Student: The target is a large polyvalent protein associated domain-containing protein from Oscillospiraceae, possibly a single domain of it. The site mixes acidic and basic side chains with small hydroxyls, exposed backbone and a few nonpolar patches. How does a nanobody cover such a surface without leaving polar groups short of partners?

The target sequence is: MILTINEDAYRFKTLSEFKSSMSRGGDVEFKWKGTDYTLSSIWPNEKMKFSIGPCTRVEKDCTVYDTVDELLEYKVGGDRLRDIITQAEIIDRTL

The starting nanobody is: QVQLQESGGGLVQPGGSLRLSCAASGLIFFLHPMSWYRQAPGKERELVATTNEFGTTTQYADSVKGRFTISRDNAKNTVSLQMNSLKPEDTAVYYCNLEKRYADGPVDYWGQGTQVTVSS

Predicted complex (target, then binder):
């Protein structure tokens, strides 16, 4: 089992690092206050958008944003994503 | 780095079985369909099997239907190919594959491949 080492390597150290990863089309799986969230890039009509929610396998509870700045205002259990993403446990992400 | 690593290849007699496995890292495995391809010497790489993100929908090349089964374990970040009733024509290097779309275009990821040899 190698999950612990990979999870430590995946942490976002700065908000700038997170924004760069998202702008490239990176995906993130993170945990905050006991809930797993999936954040992924999607391409409706060939335009990159950002999908986030506790929707680890399905689209049902995802919210879609046009830009990373809008994505950063998403409420994760009442906390803004911008305020918590550098502290959240990153379960996995695109490197 | 995104990495795919195959294992489980080997030498087997006709009628035998092998199970290939592919471990993935550097991306979120459960977001992506996974595929197995194979390439025999002197031939083009061909699709063998594909499964969706959930492991619930599968497609197979006609030449392997009923003999091969693709499956995935999203908790372990692996995709597998169970190969039964092997024939000499199944001899090939087998590759797992994942395509991810990035802002500047799609990228195909391939493992290094694992050799399967079916010989009497």
């Amino acid at each position: 089992m190698i999950l612990t080492i990979n999870e430590d390597a995946y942490r976002f150290k700065t908000l700038s690092e997170f924004k760069s990863s998202m702008s490239r089309g990176g995906d993130v799986e993170f945990k905050w206050k006991g809930t797993d969230y999936t954040l992924s890039s999607i391409w409706p009509n060939e335009k990159m958008k950002f999908s986030i929610g506790p929707c680890t396998r399905v689209e049902k509870d995802c919210t879609v944003y046009d830009t990373v700045d809008e994505l950063l205002e998403y409420k994760v259990g009442g906390d803004r994503l911008r305020d918590i993403i550098t502290q959240a446990e990153i379960i996995d992400r695109t490197l | 780095q995104v990495q795919l690593q195959e294992s489980g290849g080997g030498l087997v007699q006709p009628g035998g079985s092998l199970r290939l496995s592919c471990a993935a890292s550097g991306l979120i495995f459960f977001l992506h369909p996974m595929s197995w391809y194979r390439q025999a010497p002197g031939k083009e790489r061909e699709l063998v099997a594909t499964t969706n993100e959930f492991g619930t929908t599968t497609q197979y090349a006609d030449s392997v239907k009923g003999r091969f089964t693709i499956s995935r374990d999203n908790a372990k970040n692996t995709v597998s190919l169970q190969m039964n009733s092997l024939k000499p024509e199944d001899t090939a290097v087998y590759y797992c594959n994942l395509e991810k779309r990035y802002a500047d275009g799609p990228v195909d990821y391939w493992g290094q491949g694992t050799q399967v040899t079916v010989s009497s």

Tutor: Every structure and every conclusion about binding here comes from computation, not measurement. Numbering runs sequentially along each chain, not by an antibody scheme. At the start, the binder's CDR1 lies over target D27, T38 and S40, its CDR2 touches R57, and its CDR3 reaches R24, W43 and E46. Each trial alters the incumbent, the best design so far, and is compared with it.

Student: What is the expected binding outcome of L31S, in CDR1?

Tutor: Likely comparable to the start, which remains the incumbent. The leucine packs against target D27, T38 and S40, whereas serine hydrogen-bonds to S40. Binder H32 also gains a hydrogen bond to target D27. Polar contacts may roughly repay the lost packing.

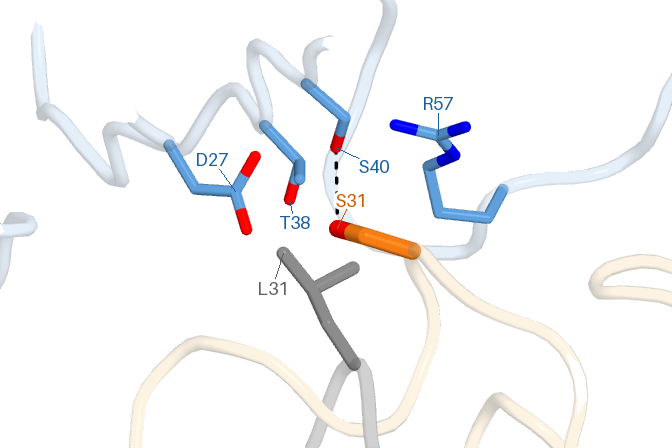
L31S beside target D27, T38, S40 and R57, with the old side chain gray, the new one orange and the target blue. Dashes in these pictures mark polar contacts in a single prediction; the description keeps to bonds found in a majority of the models.

Student: Would R101G, in CDR3, make a stronger or a weaker candidate?

Tutor: Weaker, the prediction suggests. Arginine rests on target W43 and forms a salt bridge with E46. Glycine has no side chain for either job, and the binder shifts its pose, plausibly because an anchor is gone.

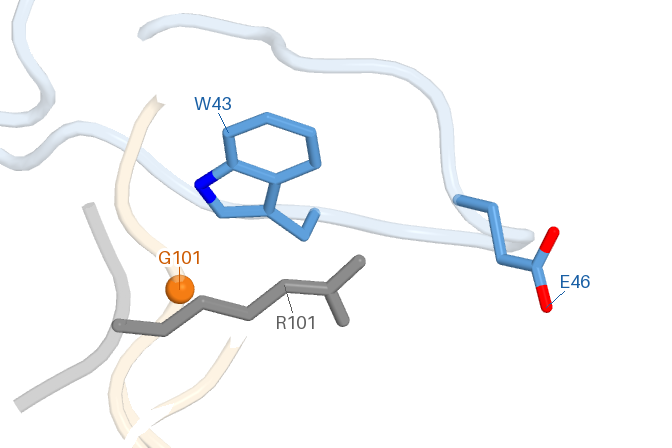
R101G with target W43 and E46.

Student: True or false: L27S, in CDR1, strengthens predicted binding.

Tutor: True, and it becomes the incumbent. Leucine only grazes target D92 and R93, and serine only grazes E29 and D92. Elsewhere, binder H32 bonds to target D27 and binder F54 gains packing on E59 and C62, while binder F30 leaves E29 and T38. Any benefit seems indirect, perhaps from letting the loops settle differently.

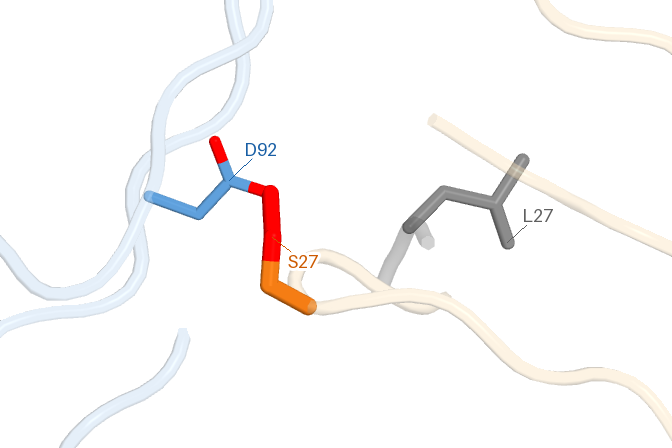
L27S near target D92, with the old binder laid onto the new pose.

Student: How is A103D, in CDR3, expected to compare with the incumbent?

Tutor: Binding is likely impaired. Both residues pack on target R24 and share a backbone-to-backbone hydrogen bond with it, so the contacts don't explain the drop. Aspartate forms no salt bridge with that arginine, and may pay for shedding water with nothing in return.

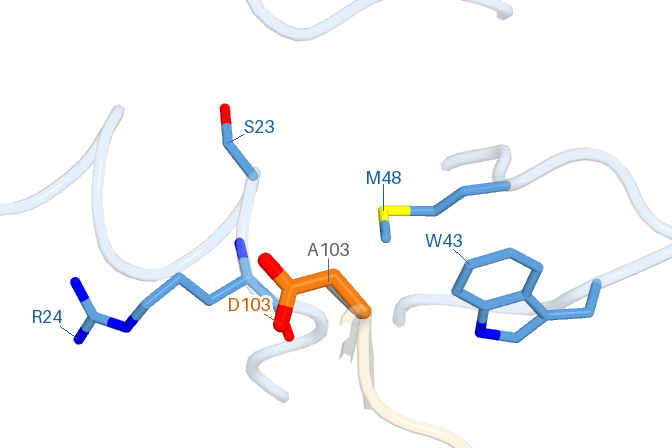
A103D among target S23, R24, W43 and M48.

Student: Is I28R/H32R, both in CDR1, a stronger or a weaker candidate?

Tutor: Weaker, as modelled. Binder I28 packs on target D27, V28, D92 and R93, while arginine there merely brushes D92. At 32, arginine replaces histidine's hydrogen bond to target D27 with a salt bridge and bonds to the S41 backbone. Binder L31 loses its packing on target S40. This trial cannot divide the blame between the substitutions.

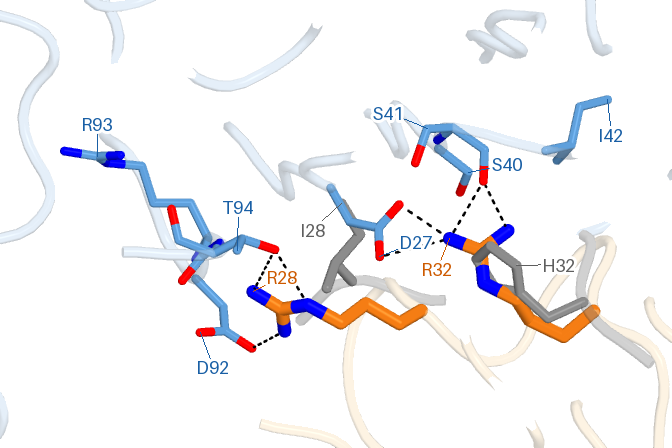
I28R/H32R with target D27, S40, S41, I42, D92, R93 and T94, the old binder laid onto the new pose.

Student: True or false: L31F improves binding.

Tutor: False; predicted binding gets weaker. Leucine in the incumbent lies against target S40 and R57. Phenylalanine keeps R57 but trades S40 for C62, while binder F54 loses C62 and framework N77 loses its hydrogen bond to target R57. The ring may be displacing its neighbours.

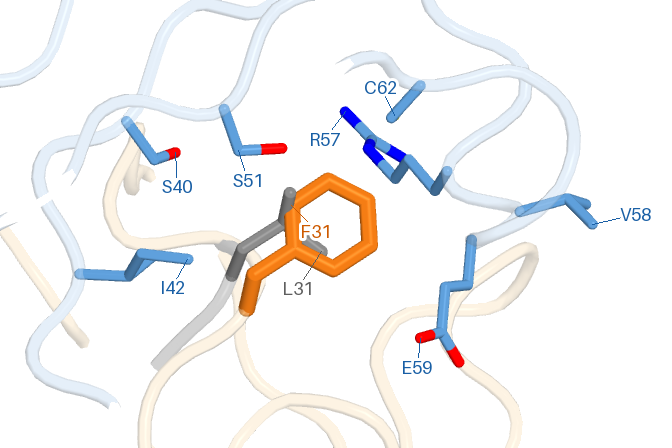
L31F with target S40, I42, R57 and C62 among the surrounding residues.

Student: What outcome is expected for H32R alone?

Tutor: It likely impairs binding. Arginine again forms a salt bridge with target D27 and a hydrogen bond to the S41 backbone, but binder N77 loses its bond to target R57. Binder K100 already pairs with D27 in the starting design, so another cation may add little. This substitution is unfavourable even without I28R.

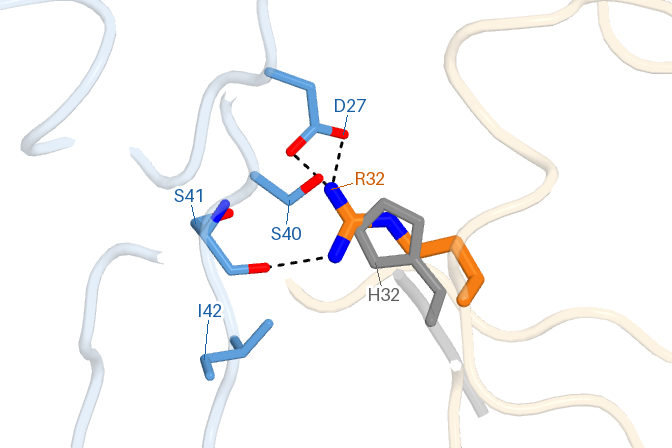
H32R with target D27, S40, S41 and I42.

Student: Would Y102I, in CDR3, be stronger or weaker?

Tutor: Far weaker, by the prediction. Tyrosine only lightly touches target R24, G25, W43 and T94, while isoleucine packs on G25. Binder I28 loses target R93, and binder F54 loses C62. These changes hardly account for so large a drop; the ring may help shape CDR3.

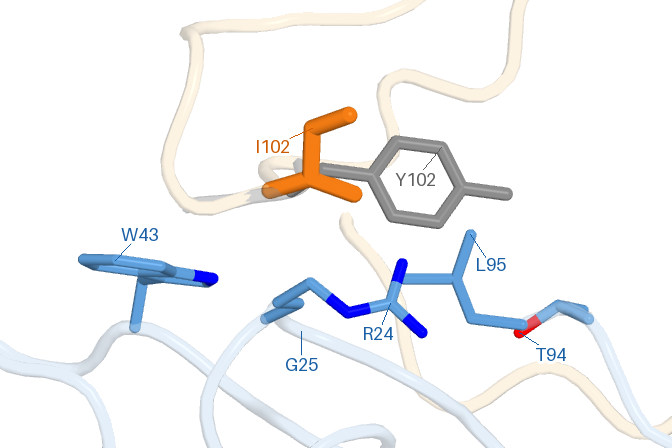
Y102I with target R24, G25, W43, T94 and L95.

Student: True or false: E53L/A103S, in CDR2 and CDR3, strengthens binding.

Tutor: False; it is computed to be weaker. Leucine packs on target I42 as glutamate does. Serine keeps alanine's contacts with target R24 and adds a hydrogen bond to its backbone, while binder K100 moves its bond from the side chain of target S41 to the backbone. Nothing there clearly explains the loss, and either substitution could be responsible.

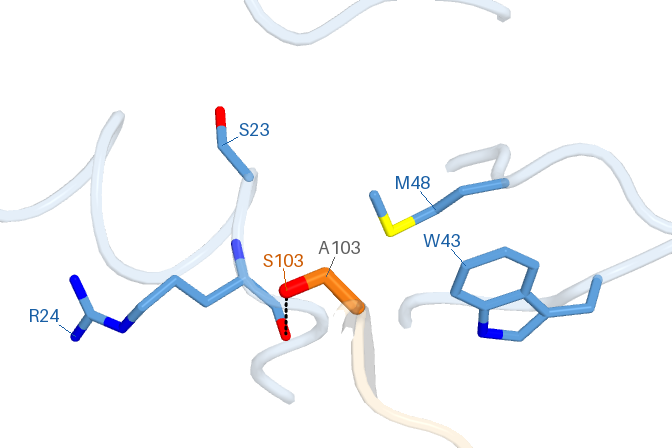
A103S with target S23, R24, W43 and M48.

Student: What is the expected outcome of S27V/F29P, in CDR1?

Tutor: Likely worse than the incumbent. Position 27 barely reaches the target either way, and neither residue at 29 makes a steady contact. Yet the pose moves, binder I28 loses target V28 and R93, and binder F54 loses E59. Proline restricts the backbone and valine branches close to it, so either might distort the loop.

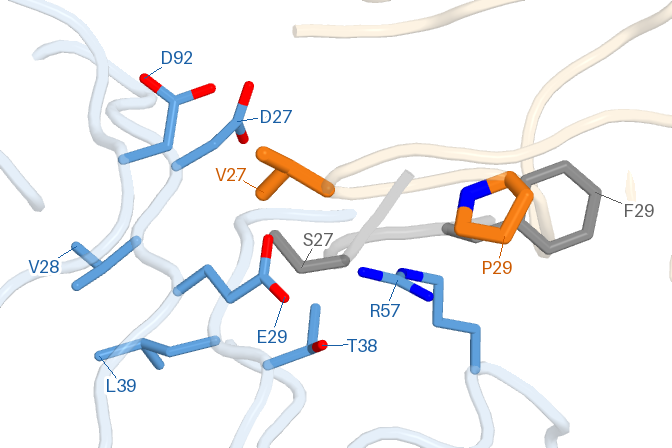
S27V/F29P near target D27, V28, E29, R57 and D92, with the old binder laid onto the new pose.

Student: Does P106T, in CDR3, give a stronger or a weaker candidate?

Tutor: Stronger, in the model, and it joins L27S in the incumbent. Neither proline nor threonine touches the target steadily. The changes appear in CDR1: binder F30 packs on target D27, the binder L31 backbone bonds to S40, and binder I28 leaves D27 and V28. Removing proline may let the binder seat itself better, though the contacts don't show how.

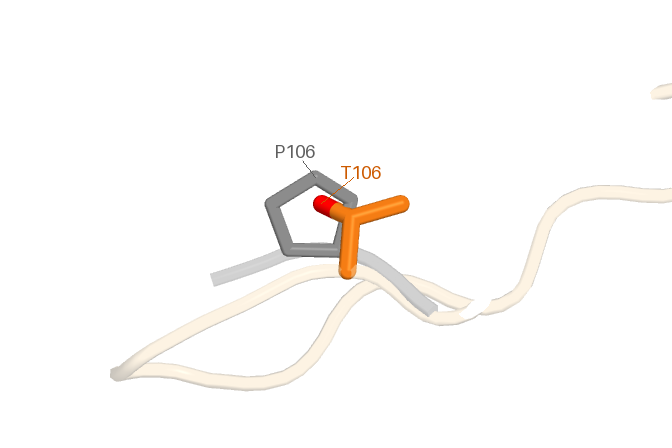
P106T, with no target residue close enough to be drawn.

Student: True or false: R101Y strengthens binding.

Tutor: False; predicted binding gets far weaker. Tyrosine preserves both the packing on target W43 and the backbone hydrogen bond to it. Only the salt bridge with E46 disappears, which points to the charge as a major part of arginine's value.

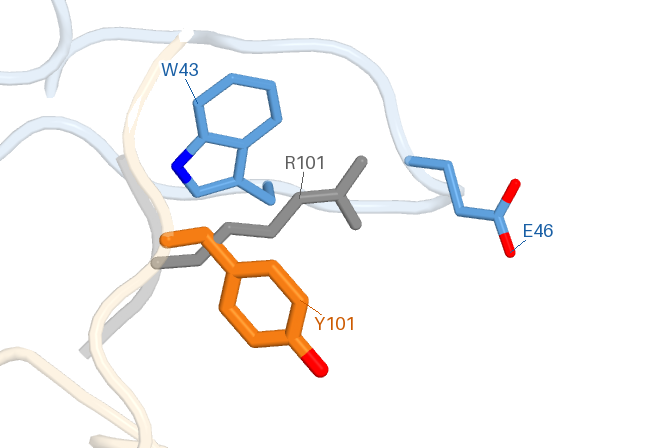
R101Y with target W43 and E46.

Student: How is A103Y expected to fare?

Tutor: It likely binds less well. The backbone hydrogen bond and packing with target R24 persist, and the ring finds no new partner. The contacts leave the loss unexplained, but as with aspartate, a larger side chain seems to bring cost without reward.

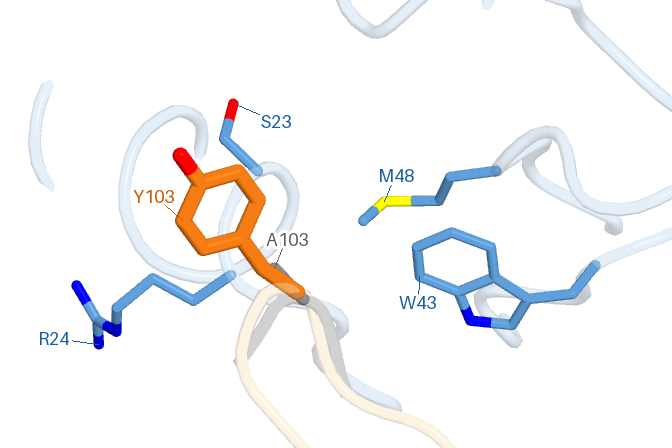
A103Y among target S23, R24, W43 and M48.

Student: Would E53Q be a stronger or a weaker candidate?

Tutor: Weaker, according to the prediction. Glutamate packs on target I42, which glutamine scarcely reaches. CDR1 rearranges too: binder S27 gains hydrogen bonds to target E29 and R57, but binder F30 loses D27 and the binder L31 backbone loses its bond to S40. Glutamate has no salt bridge to the target, so its role may be in positioning the loops.

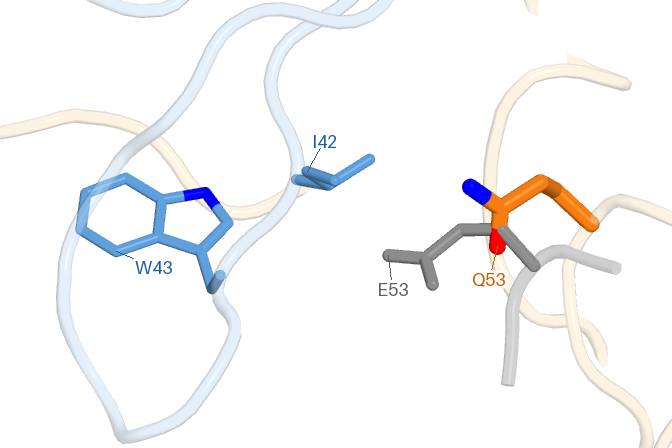
E53Q with target I42 and W43.

Student: True or false: I28W improves binding.

Tutor: False; modelled binding weakens. In this incumbent, the binder I28 backbone hydrogen-bonds to target R57. Tryptophan instead packs on D27, D92, R93 and T94 and bonds to D92, while binder F30 loses target D27. The broader contact apparently fails to repay what it displaces.

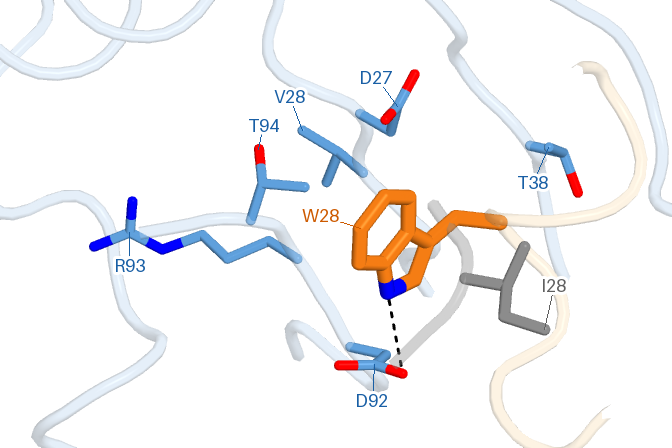
I28W with target D27, V28, T38, D92, R93 and T94, the old binder laid onto the new pose.

Student: What is expected of R101G on the present incumbent?

Tutor: Binding is likely much impaired. Glycine gives up the salt bridge to target E46, along with the packing and backbone hydrogen bond at W43, and only skims G25 and W43. Like tyrosine, it cannot pair with the carboxylate, which is the probable shared cause.

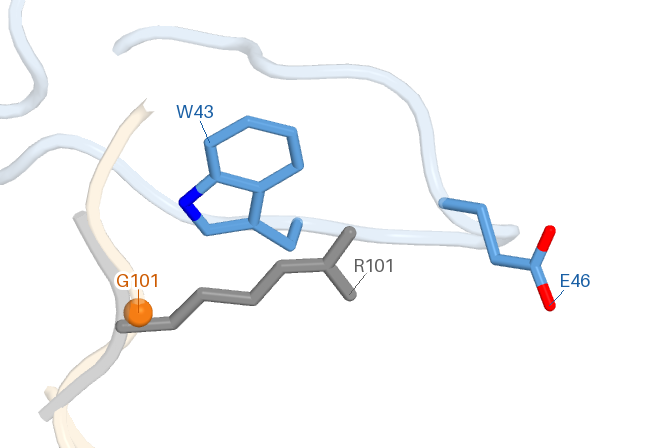
R101G with target W43 and E46.

Student: Is L31Y a stronger or a weaker candidate?

Tutor: Far weaker, as computed. Leucine now packs on target S40, I42 and R57, with a backbone hydrogen bond to S40. Tyrosine loses that bond and I42, and reaches C62. Binder E53 also loses target I42, and binder F54 loses C62, as it does with L31F. Since serine is tolerated at the start, the trouble looks like aromatic bulk more than polarity.

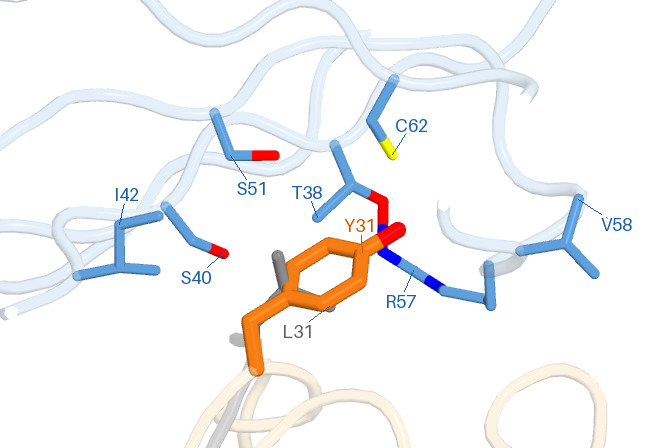
L31Y with target T38, S40, I42, R57 and C62 among the surrounding residues.

Student: True or false: Y102R strengthens binding.

Tutor: False; it is predicted to be far weaker. Tyrosine packs on target G25 in this incumbent, whereas arginine puts a positive charge close to target R24. Repulsion may contribute, but uncharged isoleucine also does very poorly, so losing tyrosine itself may be the main cost.

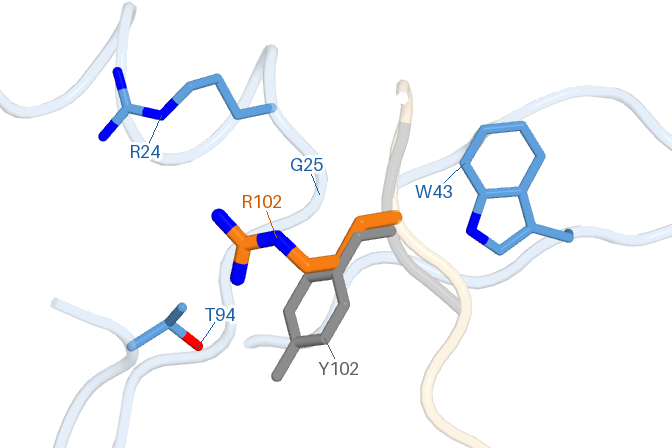
Y102R with target R24, G25, W43 and T94.

Student: What is the expected outcome of P33T/D108N, in CDR1 and CDR3?

Tutor: Binding is likely improved, and both substitutions enter the incumbent. Neither position contacts the target steadily before or after, but binder K100 gains a hydrogen bond to the backbone of target S41. Removing a proline or a negative charge could adjust the loops, and neither can be credited separately.

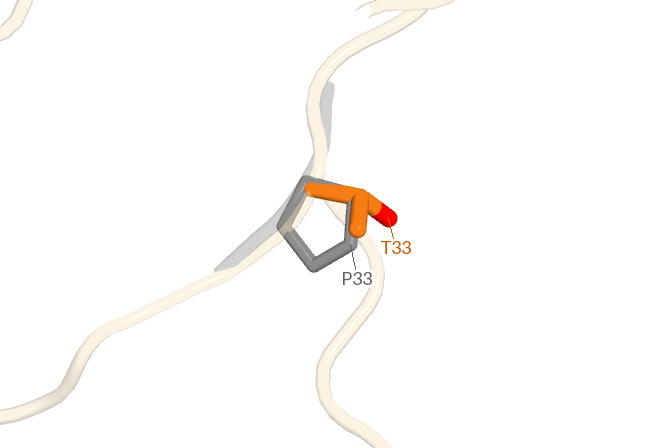
P33T, with no target residue close enough to be drawn.

Student: Which design is best overall?

Tutor: The one carrying L27S/P33T/P106T/D108N. It is predicted to bind far better than the start, with a confidently modelled interface, although none of the substituted positions is a main contact.

Its sequence is: QVQLQESGGGLVQPGGSLRLSCAASGSIFFLHTMSWYRQAPGKERELVATTNEFGTTTQYADSVKGRFTISRDNAKNTVSLQMNSLKPEDTAVYYCNLEKRYADGTVNYWGQGTQVTVSS

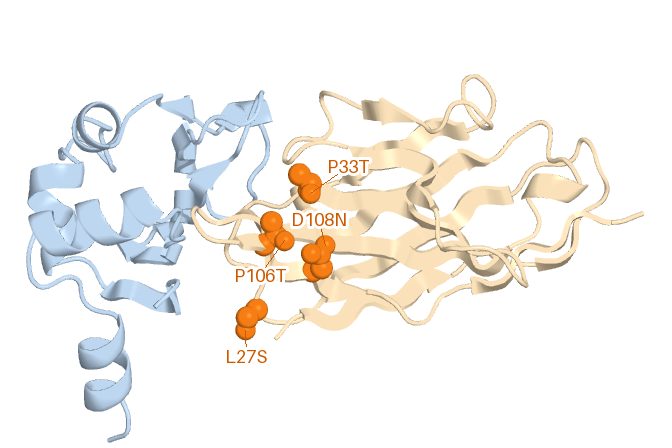
The whole final complex, with the target pale blue, the binder pale orange and the side chains that differ from the start as orange spheres.

Student: So what does this target want from a binder?

Tutor: In CDR3, the predictions favor arginine at 101, lying on target W43 and pairing with E46. They favor tyrosine at 102, which in the final model packs on target G25 and T94 and bonds to D27, and a small alanine at 103, whose backbone meets that of target R24. Binder K100, never varied, ties together target D27, S40 and S41.

In CDR1, they favor leucine over aromatic rings at 31, against target S40, I42 and R57, with isoleucine at 28 and histidine at 32. Binder F29 ends up on target D27, E29, D92 and R93, with binder F30 also on D27. In CDR2, glutamate is preferred at 53, beside target I42, and F54 covers target E59 and C62. Framework N74 and N77 hold target R57, though their importance is untested.

The predictions argue against removing the charge at 101, replacing the tyrosine at 102, or adding bulk at 28, 31, 32 or 103, even where a new hydrogen bond or salt bridge appears. They favor keeping the central contacts and adjusting the loop residues around them: serine at 27, threonine at 106, and threonine at 33 together with asparagine at 108.